The starting design was a 73-residue minibinder, modelled against a YopX protein domain-containing protein from Helicobacter. Nothing was tested at the bench, so all structures and effects on binding are computed predictions.

Target sequence: MKLQELDFRIWDNKNKRLLYAGNEPIAIGISECSKQPFVTEFNELFGHQEIKDCEIELWIRLKDKNGVKIYEGDIVKAKERIIDPDYPKEAELFIAIVKKYHDDSIPLYFMMYKTTNNNDVFDFEYYEVEVIGNIHENPELLKG

Starting design: GPNDKIETYIFILRWKEDQFIIRVVLRNGEPAKVEIIAPDENDKLTEYTPEEAEAKFGLPISLVEHLIALAQQ

The predicted pose of the binder on its target:
């Protein structure tokens, strides 16, 4: 993974904010002593402030059909690609949450988890995808 | 010396569309080394001083100074 592919956002649970790296002056820090990651926010007036109750959400290194970066915790609308022009079918649409796929051999792998059935897990390769919200700001989209 | 307390902090900082890894080394609580890690013109990860990184990438030294202060608290 190249350094420039390392992109993230922060969900600040205390203040109910999404903070995007590069748009907001935020950093992830790791001390040699604790080895625990922490998140900090900066401003020129008051210096720095740790964001203690937060979630780090990674860019999955893909963009949706409109060129929007797809992050962990995004809610997407997915449409199966039509492969056979001689036997066209109506593309099935579904709503999914973007989550890590836990595999020790692939530490930064992400998949779509269908909101109506958590066992229905889909790879991005076969789908046209549109970001329609995220689990923090748009919980109403999870109501099926 | 051999009894020095060495503390190393690694920061991942995105500034606009650029990514930096910033290493702050404290010796007995004081800054001993500050390195900015970013690609050079050949796409090789290279260490820069804060002044070099500001000149090359526009990374404000004030942001690096905030990271140093955070490491010292």
């Amino acid at each position: 993974m190249k350094l420039q592919e390392l992109d993230f956002r922060i969900w600040d649970n205390k203040n109910k904010r999404l903070l995007y790296a590069g748009n907001e002056p935020i950093a992830i820090g790791i001390s040699e002593c604790s080895k625990q990651p922490f998140v900090t926010e900066f401003n020129e007036l008051f210096g720095h402030q740790e964001i203690k109750d937060c979630e780090i959400e990674l860019w999955i290194r893909l963009k949706d059909k409109n060129g929007v970066k797809i992050y962990e915790g995004d809610i997407v609308k997915a449409k199966e690609r039509i492969i056979d022009p001689d036997y066209p079918k109506e593309a099935e649409l579904f709503i999914a949450i973007v989550k890590k796929y836990h595999d020790d051999s692939i530490p930064l792998y992400f998949m779509m988890y269908k909101t109506t059935n958590n066992n229905d897990v889909f790879d991005f390769e076969y789908y046209e995808v549109e970001v329609i919200g995220n689990i923090h700001e748009n919980p109403e989209l999870l109501k099926g | 010396g051999p009894n020095d307390k060495i503390e190393t902090y690694i920061f991942i900082l995105r500034w606009k569309e650029d990514q930096f890894i910033i290493r702050v080394v404290l010796r007995n609580g004081e800054p001993a080394k500050v390195e900015i890690i970013a690609p050079d013109e050949n796409d090789k990860l290279t260490e820069y001083t804060p002044e070099e990184a500001e000149a090359k990438f526009g990374l404000p030294i004030s942001l690096v100074e905030h990271l140093i202060a955070l490491a010292q608290q």

The binder's first strand ran alongside a target strand, with binder Thr8, Ile10 and Ile12 forming backbone hydrogen bonds to target Glu32, Ile30 and Ile28, respectively. Binder Tyr9, Phe11 and Leu13 lay over target Ser31, Gly29, Phe38 and Ala27, and binder Arg14 formed a salt bridge with target Asp7.

On one flank, binder Gln19, Ile21 and Leu45 gathered around Leu3, in a short helix near the target's N-terminus. On the other, His66, Leu67 and Leu70 of the binder's second helix, with its terminal Gln73, covered target Phe38, Thr40, Phe42, Gly47 and His48.

## Design 1: Thr8His

The binder with Thr8His was a far weaker predicted hit than the running best, then still the starting design, and was dropped. In the first strand, threonine had paired with the backbone of target Glu32, rested against that residue and made a further hydrogen bond to it. With histidine, the binder could not be placed reliably. A small, strand-favoring side chain with a hydroxyl probably suited this end of the pairing better than a ring.

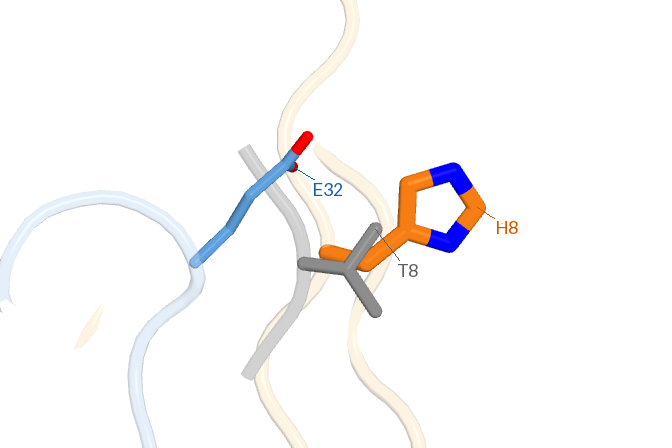
Binder Thr8His is shown with the old side chain in gray, the new one in orange and target Glu32 in blue. Here and below, any dashes link polar atoms that lie close in one sampled model; the discussion ignores those that don't recur across predictions.

## Design 2: Pro39Val

In the modelled complex, the Pro39Val variant bound more favorably than the running best and replaced it. Proline, in the binder's third strand, had only grazed target Leu3, whereas valine sat against it. Binder Asp43 also reached target Lys2 and Leu3, hydrogen-bonding to the latter's backbone, while binder Arg14 and Gln19 lost some packing. Proline lacks a backbone NH and fits poorly in strands, so its removal may have mattered more than the added contact.

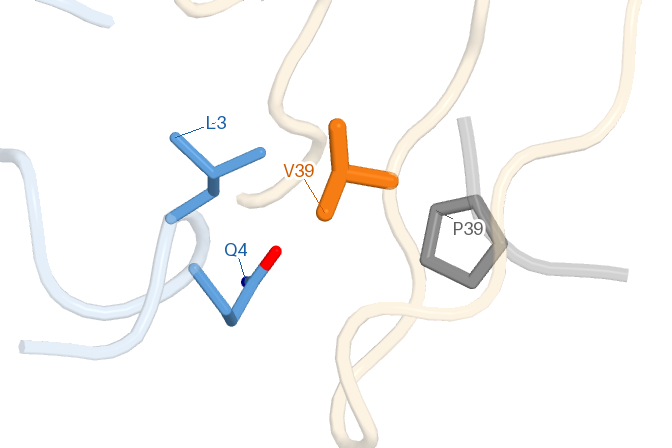
Binder Pro39Val is shown with target Leu3 and Gln4.

## Design 3: Leu70Ala

Leu70Ala was a probable improvement in predicted binding and was carried forward with Val39. Leucine, in the second helix, had touched target Thr40 and His48, and alanine kept only His48. Binder Leu63 also parted from target Phe42, and binder His66 from target His48. These losses did not explain the gain.

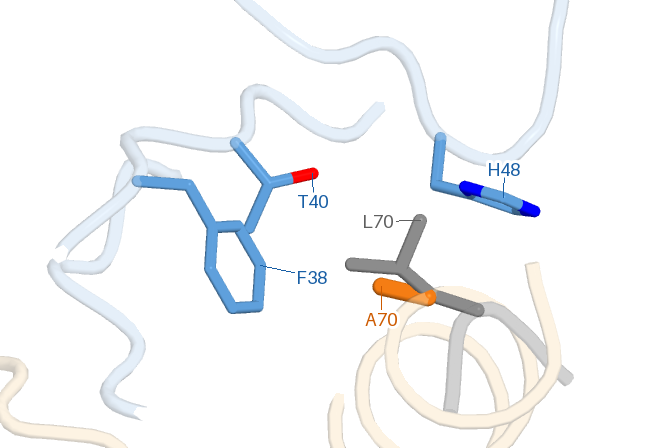
Binder Leu70Ala is shown with target Phe38, Thr40 and His48.

## Design 4: Asp43His

The binder with Asp43His was predicted to be a comparable hit to the running best and was not kept. From the fourth strand, aspartate had touched target Lys2 and Leu3 and hydrogen-bonded to the backbone of Leu3 and Gln4. Histidine made no lasting contact, and binder Arg14 lost its hydrogen bonds to target Gln4 and Gly22. However, binder Gln19, Ile21 and Leu45 closed around target Leu3, which may have compensated.

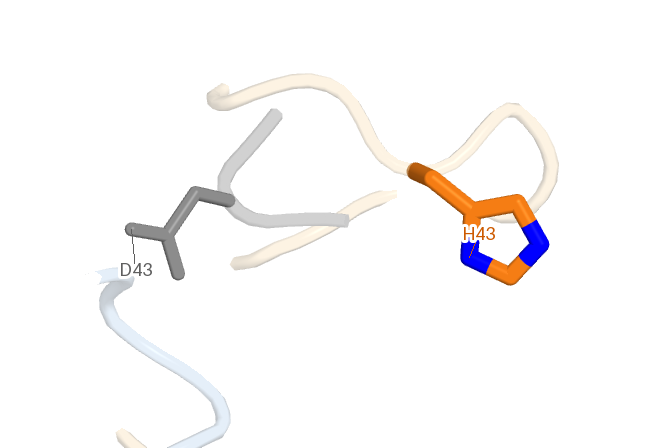
Binder Asp43His is shown with the old binder laid onto the new pose and no target residue near enough to draw.

## Design 5: Arg14Asp

In simulations, the Arg14Asp variant bound far less favorably than the running best and was discarded. Besides its salt bridge to target Asp7, this first-strand arginine had touched target Ala21 and hydrogen-bonded to the target backbone at Gln4, Leu6 and Gly22. Aspartate left the binder without a trustworthy placement. Repulsion from Asp7 was a likely cause, apparently outweighing any benefit of removing a positive charge near target Lys69.

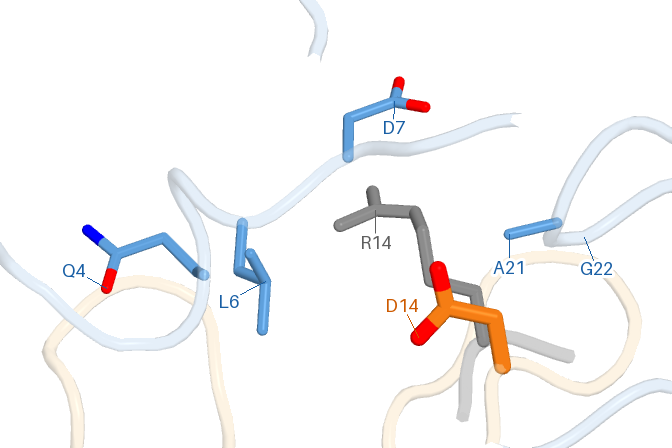
Binder Arg14Asp is shown with target Gln4, Leu6, Asp7, Ala21 and Gly22.

## Design 6: Val39Ala

Val39Ala was a probable wash for predicted binding, so valine stayed. Valine had lain against target Leu3 and Gln4, while alanine scarcely reached Leu3. Binder Gln19, Ile21 and Leu45 took up contact with that leucine, and binder Arg14 and Lys16 lost hydrogen bonds to the target backbone. That alanine served about as well suggested that the earlier gain here came mainly from losing proline.

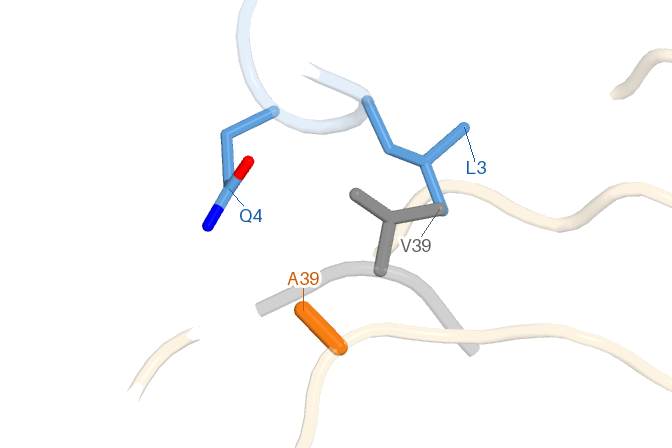
Binder Val39Ala is shown with target Leu3 and Gln4.

## Design 7: Arg14Asn

The binder with Arg14Asn was a weaker predicted hit than the running best and was set aside. Asparagine hydrogen-bonded to target Asp7 and the Leu6 backbone and still touched Ala21, but the salt bridge and the bonds to target Gln4 and Gly22 were gone. Contact with target Leu3 passed from binder Asp43 to binder Gln19, Ile21 and Leu45. A short, neutral amide seemed only a partial substitute for arginine's charge and reach.

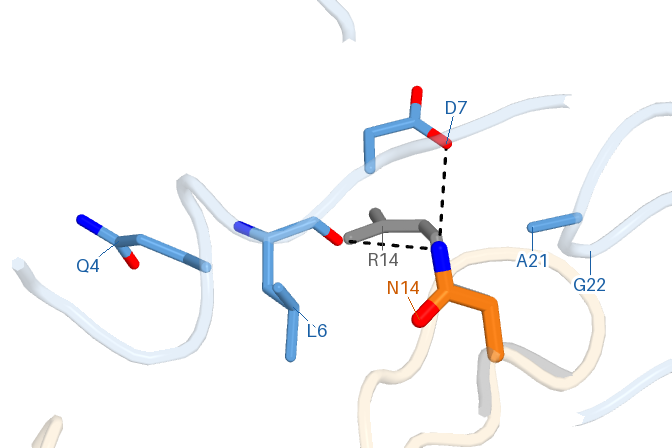
Binder Arg14Asn is shown with target Gln4, Leu6, Asp7, Ala21 and Gly22.

## Design 8: Tyr9Phe

In the modelled complex, the Tyr9Phe variant bound about as favorably as the running best, which kept tyrosine. From the first strand, either ring rested on target Ser31 and Phe38. The hydroxyl therefore appeared to add little at this partly aromatic surface.

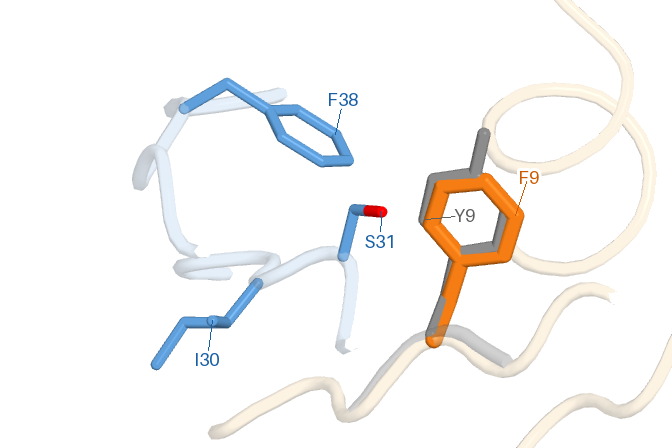
Binder Tyr9Phe is shown with target Ile30, Ser31 and Phe38.

## Design 9: Arg14Leu

Arg14Leu was a probable impairment of predicted binding and was not adopted. Leucine still touched target Asp7 and Ala21 and added Phe8, but it made neither the salt bridge nor any of arginine's hydrogen bonds. Next to an acidic target residue, extra nonpolar contact apparently could not repay those losses.

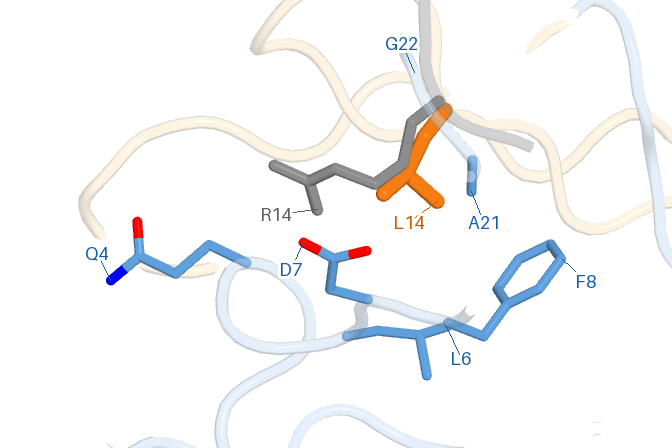
Binder Arg14Leu is shown with target Gln4, Leu6, Asp7, Phe8, Ala21 and Gly22.

## Design 10: Ile10Met

The binder with Ile10Met was computed to be a comparable hit to the running best, and isoleucine stayed. Both residues paired with target Ile30 through the backbone, which probably explained the tolerance for a different side chain. A new salt bridge between binder Arg23 and target Glu32 brought no evident advantage.

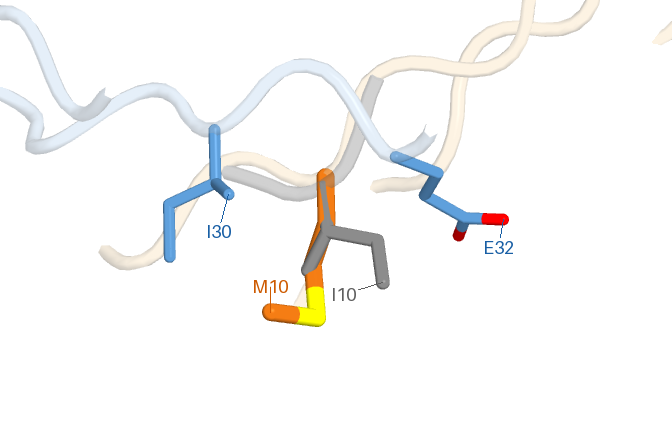
Binder Ile10Met is shown with target Ile30 and Glu32.

## Design 11: Lys16Leu

In simulations, the Lys16Leu variant bound about as favorably as the running best and was not retained. This binder loop position kept its main-chain hydrogen bond to target Gly22. Since that bond involved no side-chain atoms, trading charge for hydrophobic bulk seemed to matter little.

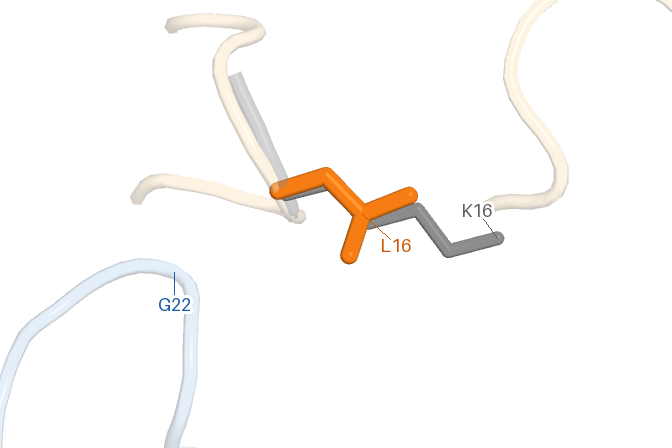
Binder Lys16Leu is shown with target Gly22.

## Design 12: Leu67Gly

Leu67Gly was predicted to be a large impairment, and leucine stayed. It had pressed against target Phe42 from the second helix, whereas glycine hardly reached the ring. New contacts from binder Phe11 to target Thr40 and from binder Leu63 to target Phe42 did not make up the difference. Both the lost hydrophobic cover and glycine's tendency to loosen helices could have contributed.

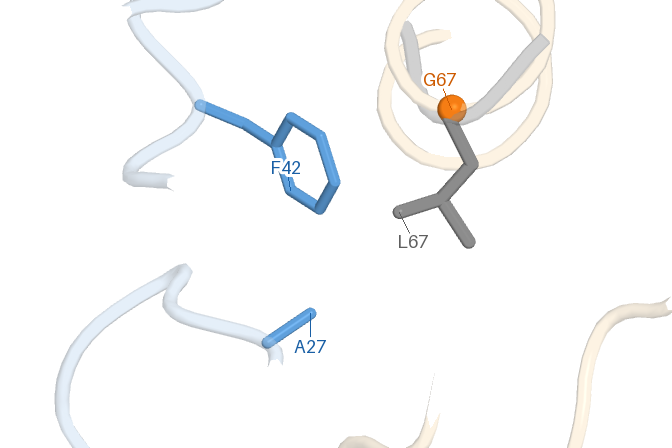
Binder Leu67Gly is shown with target Ala27 and Phe42.

## Design 13: Glu41Leu

The binder with Glu41Leu was a comparable predicted hit to the running best and did not displace it. The loop glutamate had only brushed target Gln4. Leucine made fuller contact there, and binder Ala69 met target His48. A nonpolar side chain may have had little to gain against a polar glutamine.

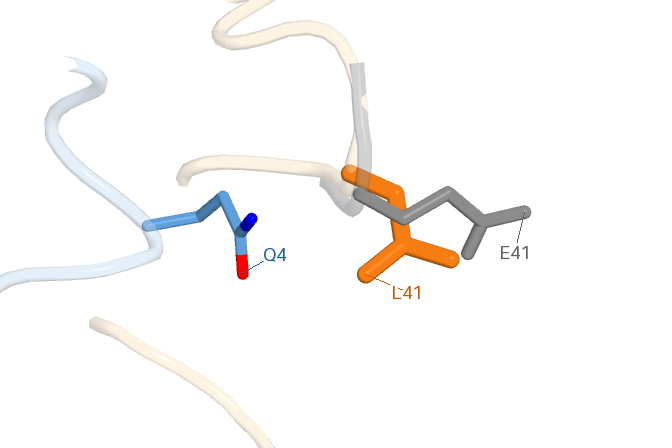
Binder Glu41Leu is shown with target Gln4.

## Design 14: Leu63Thr

In the modelled complex, the Leu63Thr variant bound more favorably than the running best, and the change was kept alongside Val39 and Ala70. In the running best, this second-helix leucine had made no consistent target contact, but threonine settled against target Phe42. Binder Leu13 also reached that ring, while binder His66 touched target Asn43 and hydrogen-bonded to its backbone. The smaller side chain may have let the helix seat more closely.

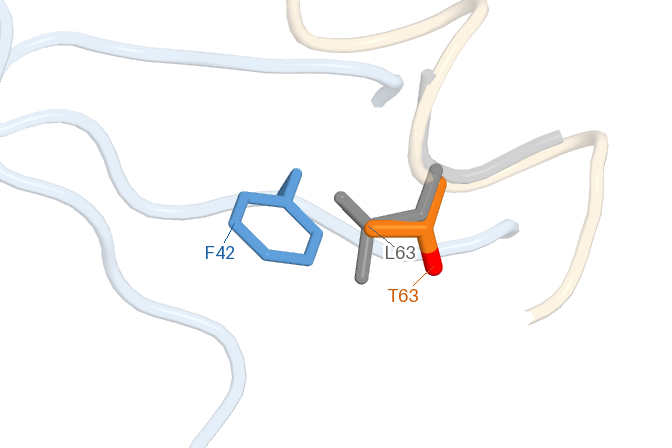
Binder Leu63Thr is shown with target Phe42.

## Design 15: Gln19Met

Gln19Met was a probable wash for predicted binding and was left out. Glutamine, in the second strand, had touched target Gln4 and hydrogen-bonded to the backbone of target Leu6. Methionine gave up both and leaned on Leu6 instead, in what looked like an even exchange of polar for nonpolar contact.

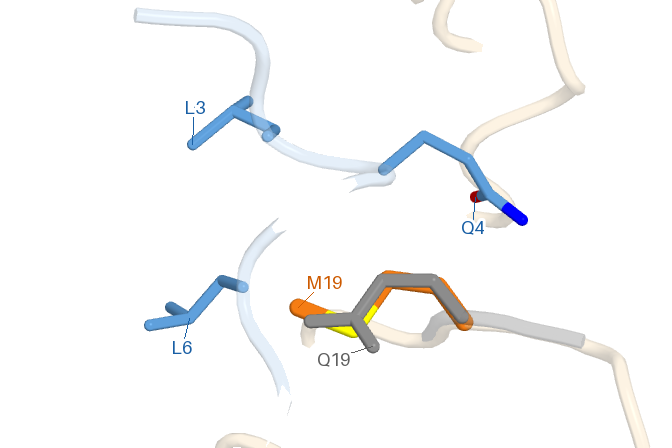
Binder Gln19Met is shown with target Leu3, Gln4 and Leu6.

## Design 16: Arg14Gln

The binder with Arg14Gln was a weaker predicted hit than the running best, and arginine stayed. Glutamine preserved the contact with target Ala21 and the backbone bond to Gly22, but lost the salt bridge to Asp7 and the bond to Gln4. Binder Gln19 traded its hydrogen bond to target Leu6 for packing, and binder Val39 and Asp43 drew away from target Gln4 and Lys2, respectively. The shortfall of even this longer amide again pointed to the missing positive charge.

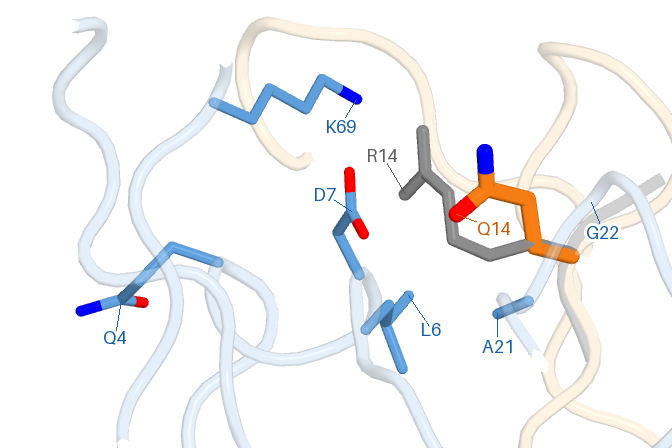
Binder Arg14Gln is shown with target Gln4, Leu6, Asp7, Ala21, Gly22 and Lys69.

## What the predictions favored

The best design overall combined Pro39Val, Leu70Ala and Leu63Thr. Its predicted binding ranked far above that of the starting design, and its interface was modelled with confidence.

Final design: GPNDKIETYIFILRWKEDQFIIRVVLRNGEPAKVEIIAVDENDKLTEYTPEEAEAKFGLPISTVEHLIAAAQQ

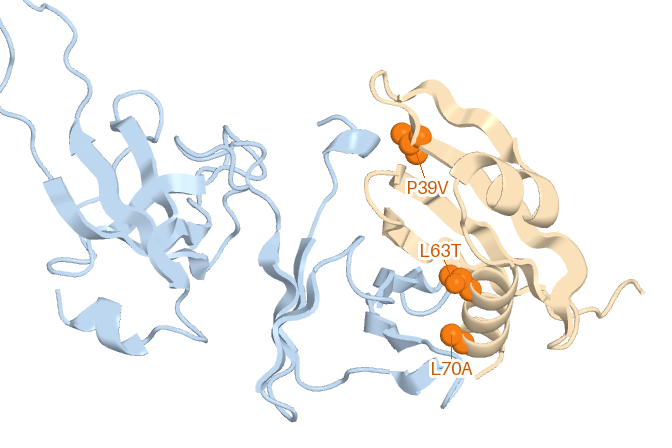
The whole final complex is shown with the target in pale blue, the binder in pale orange and the side chains that differ from the start as orange spheres.

The predictions favored a binder strand paired with target Ile28, Ile30 and Glu32, with a specific polar side chain at each end. Binder position 8 did far better with threonine than with histidine opposite target Glu32. Position 14 called for arginine, probably for its charge and its reach to target Asp7: asparagine, glutamine and leucine all fell short, and aspartate did far worse. Between them, binder position 9 accepted tyrosine or phenylalanine, and position 10 isoleucine or methionine. Binder Phe11, Ile12 and Leu13 supplied nonpolar contacts but were never varied.

Around target Phe42 and His48, the favored binder helix kept the hydrophobic bulk of Leu67, flanked by the smaller Thr63 and Ala70. The surface near target Leu3 and Gln4 was more forgiving. Valine or alanine served at binder position 39, and the changes tried at 19, 41 and 43 made little difference, as did the change at 16 beside target Gly22. In the binder, the predictions argued against histidine at 8, a neutral or acidic residue at 14, proline at 39, glycine at 67, and leucine at 63 or 70.